Designing an antibody against a chalcone isomerase domain-containing protein

The starting design is an antibody Fv, made of a VH and a VL chain, set against a chalcone isomerase domain-containing protein from Gammaproteobacteria. All structures and binding effects here are model predictions, not experimental findings.

Target sequence: MKQASFYHNIVALIIAVFSAFTFGESSTTYVLQEKAKILEKTLIPTGYGLTKFLNKDFYLARFSIDESASYASVDDLVYIDAARRMEFKFVLDKVSGRTFWRRLSQGMKINNDREALKDNIVFVKQLKTFFKRAIKKGDIIRFDYHPDFGTRVYHNKRFLGEISGEFYRFIVNVWFGNRPPSNRFKDGLLGRNGDDYAINMQQRFEAE

Starting design: VH: EVQLQQSGTVLARPGTSVKMSCKASGYTFTNYPMHWVKQRPGQGLEWIGSINPYTGRINYKQKFKGKAKLTAVTSASTAYMEVNSLTNEDSAVYYCTRLTVTLDGGYWGQGTLVTVSA VL: DIQMTQTTSSLSASLGDRVTIGCRASQDIQPLLNWYQQKPDGAVRLLIYYANQLASGVPSRFSGSGSGTHFSLTISNLEQEDIGTYFCHQGFPPPHTFGSGTKLEIK

Numbering is sequential along each chain. Antibody residues are marked VH or VL, and unmarked residues belong to the target.

VH supplies most of the starting interface. In CDR-H1, VH T28 hydrogen bonds to D119, VH N31 and VH Y32 lie against F123, and VH P33 rests on G165. CDR-H2 meets an acidic surface: VH N52 hydrogen bonds to E166, VH R57 forms salt bridges with D81 and D148, and VH N59 hydrogen bonds to D148. VH T102 and VL Y50 both bond to the backbone of E162, while VL L32 and VL Y50 cover F159.

The first mutant is VH N52L/L103R, and its predicted binding is much weaker. Leucine cannot replace the hydrogen bond from VH N52 to E166, and arginine brings a long, charged side chain where VH L103 only grazes Q126. Either could be responsible, but the mutant has no reliable modelled placement to inspect. The start remains the working design, on which the next mutant is built.

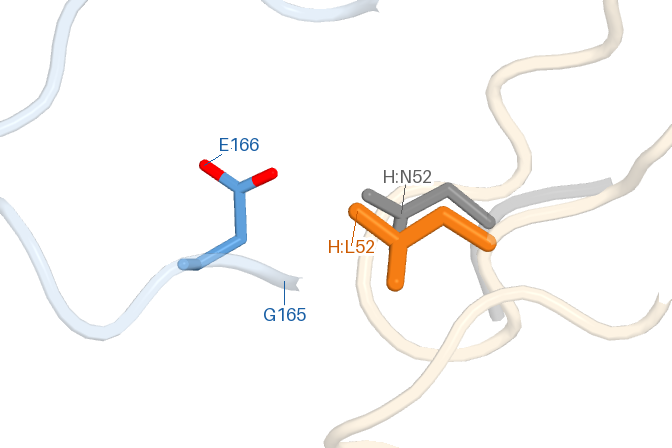
VH N52L is overlaid on the earlier pose near G165 and E166, with the old side chain gray, the new one orange and target residues blue. Here and below, any dashes link polar atoms that lie close in one sampled model; the discussion ignores those that don't recur across predictions.

VH P33V with VL Q30K gives a large predicted loss. The proline sits against G165, and its ring may hold CDR-H1 in a shape that valine does not. VL Q30 makes only glancing contact with Y154 and F159. The new contacts are uncertain, and neither mutation is kept.

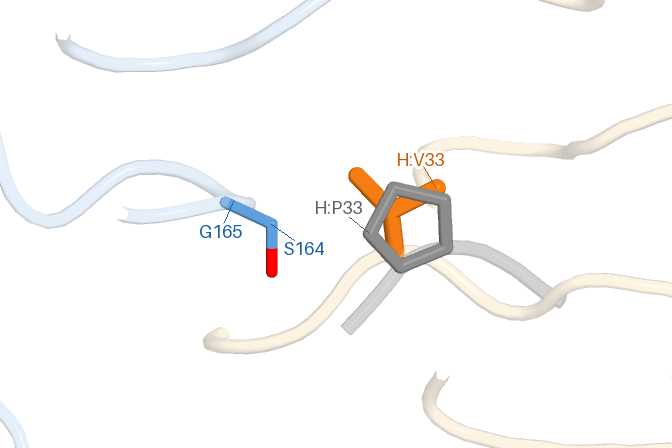
VH P33V is shown with S164 and G165.

VH T28L/P33V is expected to reduce affinity sharply. Leucine lacks the hydroxyl with which VH T28 can bond to D119, and again no dependable complex emerges. Two losses sharing VH P33V suggest that the proline matters, although neither tests it alone.

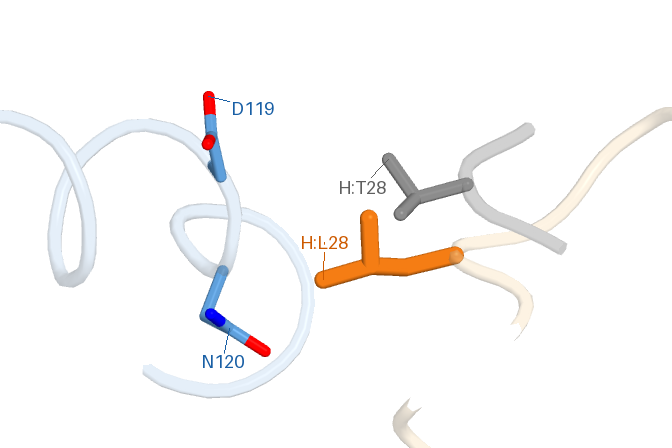
VH T28L is shown with D119 and N120.

With VL F92S, predicted binding is weaker. The phenylalanine lies against R152, and an aromatic ring offers arginine a broad, flat surface. Serine is probably too small to do the same, though its position cannot be assigned with confidence. The working design is still the start.

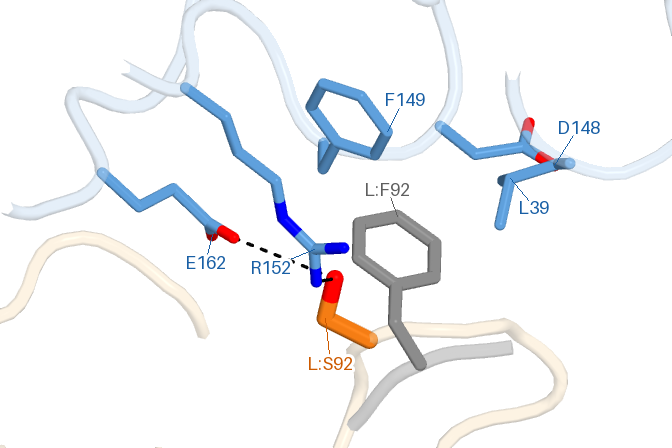
VL F92S appears among L39, D148, F149, R152 and E162.

VH T100V with VL F92Y brings a predicted gain. VH T100 only brushes E162 and S164, whereas the similarly shaped but nonpolar valine settles against S164. The tyrosine keeps an aromatic ring on R152. Elsewhere, VH L103 gains contact with K125, and VH T102 loses its packing on E162. A closer CDR-H3 fit may contribute, but the two effects cannot be separated. This mutant becomes the working design.

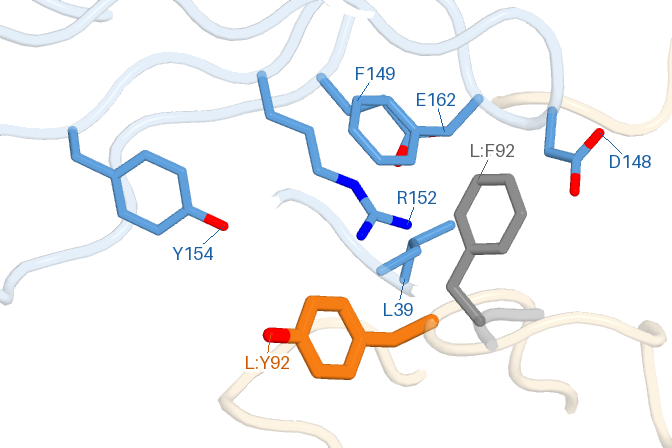
VL F92Y is shown with nearby target residues, including R152 and Y154.

For VH N52Q, the predicted loss is large. Glutamine retains the amide with which asparagine can bond to E166 but extends it by one carbon, and the antibody can no longer be placed reliably. Since the mutation stands alone, it suggests that this site needs a particular reach as well as polarity. The asparagine stays.

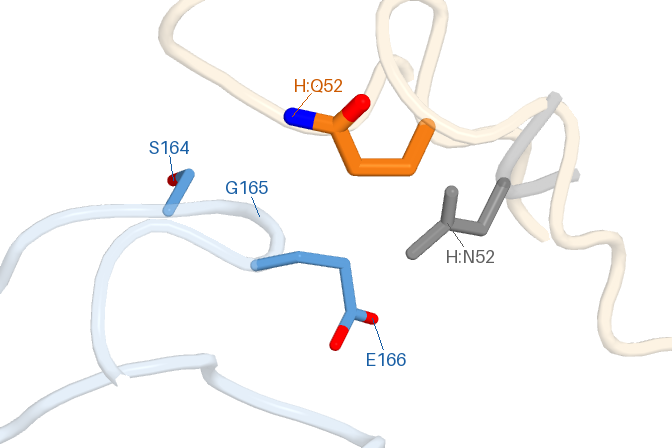
VH N52Q is shown beside S164, G165 and E166.

Combining VH R57S with VL P93E makes predicted binding far weaker. The arginine's salt bridges to D81 and D148 disappear, along with its contact with P147, and the antibody sits differently. In that arrangement VH S57 bonds to the backbone of N111, and VL E93, replacing a proline that skimmed L39, pairs with R192. These contacts apparently do not compensate for removing a positive charge from an acidic patch, though the added glutamate may share the blame. Both are dropped.

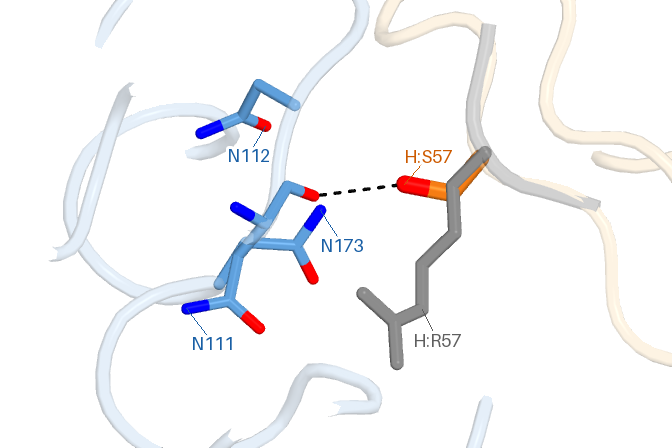
VH R57S is shown with N111, N112 and N173, with the old binder overlaid on the new pose.

VH L103F with VL L32H is expected to reduce affinity greatly. VH L103 contacts both K125 and Q126, while phenylalanine keeps only Q126. The histidine retains F159 and adds R152. Farther away, VH N31 gains contact with F123, but both it and VH T28 lose hydrogen bonds to D119. The cost may therefore arise in CDR-H1, which neither mutation alters directly. The working design is unchanged.

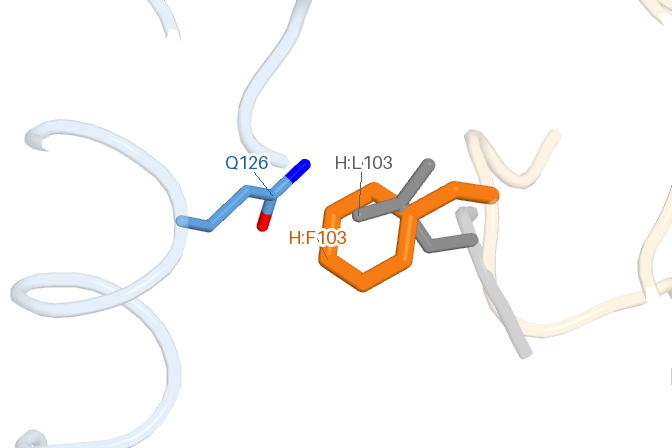
VH L103F is shown beside Q126, with the old binder overlaid on the new pose.

VH N52K/Y54L produces a large predicted loss and is set aside. Beforehand, VH N52 bonds to E166 and VH Y54 lies across E166 and R169; afterward, the geometry is uncertain. Lysine might seem a natural partner for glutamate, but every replacement of VH N52 tried is larger than asparagine, and all accompany losses. That fits a need for a short polar side chain.

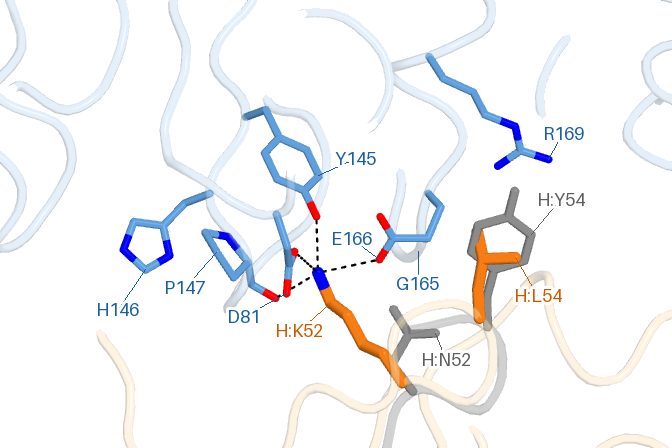
VH N52K/Y54L is shown with surrounding target residues, including D81, E166 and R169.

Predicted binding is much weaker for VH Y32V/L103Y. It removes an aromatic ring from beside F123 and introduces one where leucine fits against K125 and Q126. There is no trustworthy structure to interpret. Arginine, phenylalanine and tyrosine at VH 103 all accompany losses, hinting at limited room, but each comes with a second mutation. Neither change is carried forward.

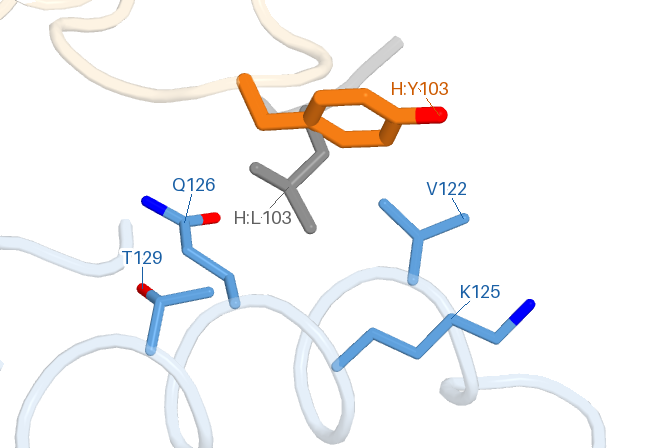
VH L103Y is overlaid on the earlier pose near V122, K125, Q126 and T129.

VL G91S is expected to enhance affinity. Both glycine and serine bond to R152 through their backbone, so the direct contact does not explain the result. Around it, VL Q30 gains a hydrogen bond to Y154, VL L32 takes over packing on R152 from VL Y92, and VH N31 meets F123. Serine is less flexible than glycine and may steady CDR-L3 and its neighbours. It joins the working design.

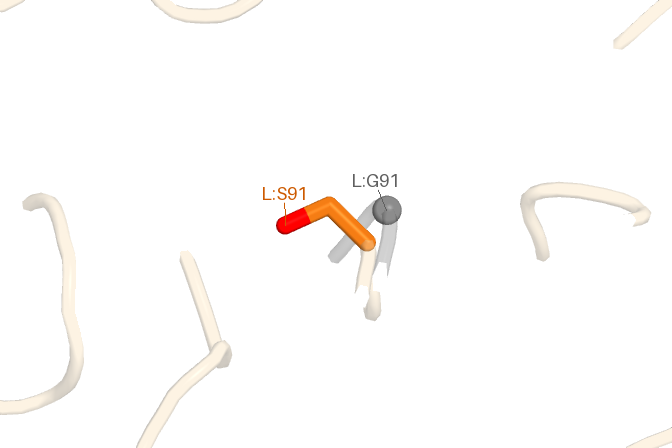
VL G91S is shown with no target residue close enough to draw.

VH Y54L/V100T yields a predicted gain. Leucine keeps the tyrosine's contact with E166 but gives up R169. The restored threonine only brushes S164, as the valine does by this stage. VH Y32 gains contact with S164, while VH N31 loses a bond to the D119 backbone and VH P33 its packing on G165. These contacts offer no clear explanation, but the result suggests that lysine was the main problem in VH N52K/Y54L. Both mutations are kept.

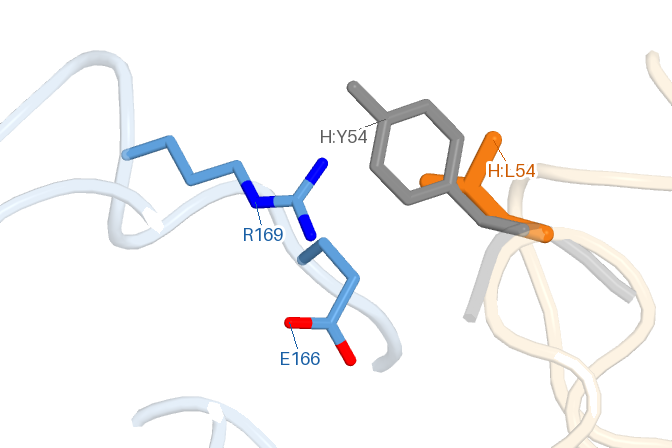
VH Y54L is shown with E166 and R169.

With VH T100Q/V101P, predicted binding is stronger. Where threonine hardly reaches the target, the longer glutamine hydrogen bonds to E162 and the backbone of F149 and rests against S164. The proline touches E162 only lightly, as valine did, and also grazes Q126; it may act by stiffening the loop. VH T28 and VH N31 gain bonds to D119, although packing is lost between VH N31 and F123, VH Y32 and S164, and VL Y92 and L39. The new bonds are a plausible cause, but credit belongs to the pair, which enters the working design.

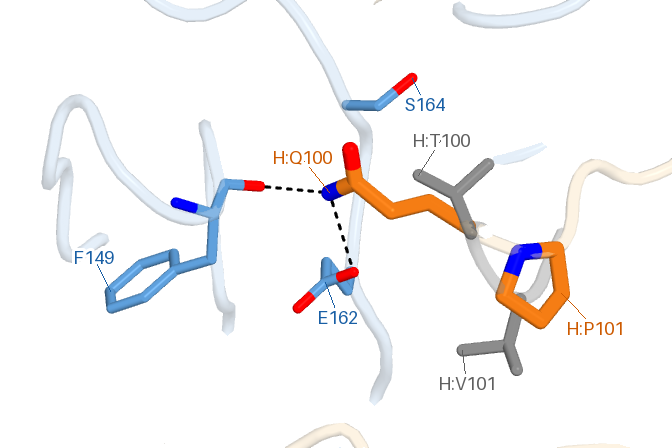
VH T100Q/V101P is shown with F149, E162 and S164.

VH N31G/Q100T leads to a large predicted loss and is discarded. It removes two amides, one bonding to D119 and N120 and the other to F149 and E162, and leaves no well-defined complex. Losing polar anchors in two loops is a likely reason, though their shares are unknown.

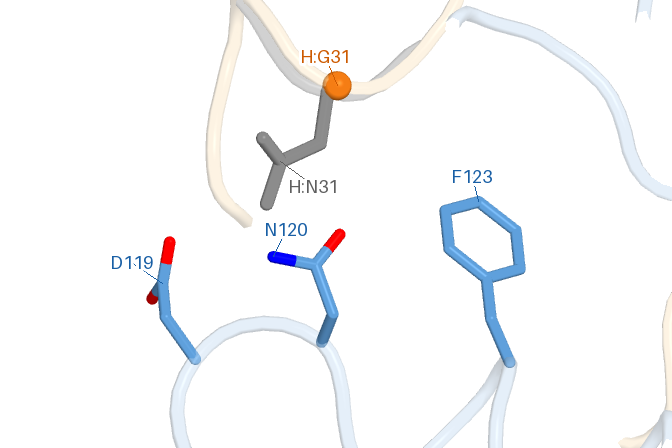
VH N31G is overlaid on the earlier pose near D119, N120 and F123.

The best design overall carries VH Y54L/T100Q/V101P and VL G91S/F92Y. Its predicted binding is much stronger than that of the start, and its interface is modelled with confidence.

Final design: VH: EVQLQQSGTVLARPGTSVKMSCKASGYTFTNYPMHWVKQRPGQGLEWIGSINPLTGRINYKQKFKGKAKLTAVTSASTAYMEVNSLTNEDSAVYYCTRLQPTLDGGYWGQGTLVTVSA VL: DIQMTQTTSSLSASLGDRVTIGCRASQDIQPLLNWYQQKPDGAVRLLIYYANQLASGVPSRFSGSGSGTHFSLTISNLEQEDIGTYFCHQSYPPPHTFGSGTKLEIK

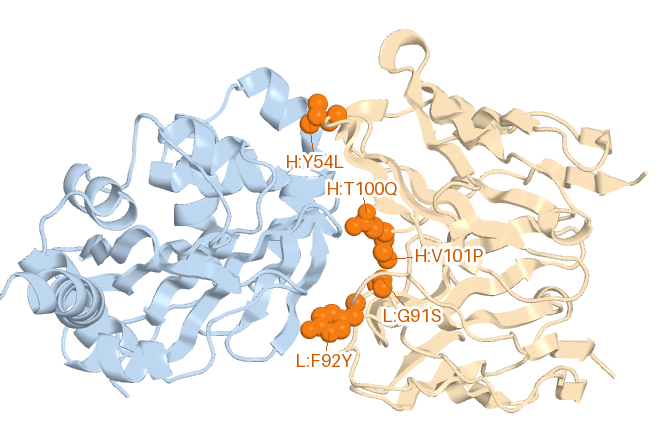
The whole final complex is shown with the target pale blue, the antibody pale orange and side chains that differ from the start as orange spheres.

Against this target, the predictions favor well-placed partners for its acidic residues: a positive VH R57 for D81 and D148, a short amide at VH N52 for E166, a longer amide at VH Q100 for E162, and the small polar VH T28 and VH N31 for D119. Around these, they favor aromatic rings at VH 32, VL 50 and VL 92, and leucines at VH 103 against K125 and Q126 and at VL 32 against R152 and F159. Leucine also serves at VH 54, while prolines at VH 33 and VH 101 and serine at VL 91 may support loop shape.

The clearest changes to avoid, because they are tested alone, are lengthening VH N52 and shrinking the VL 92 ring to serine. Paired mutations also argue, less directly, against removing the VH R57 charge, replacing VH P33, enlarging VH L103, or stripping the amides from VH N31 and VH Q100.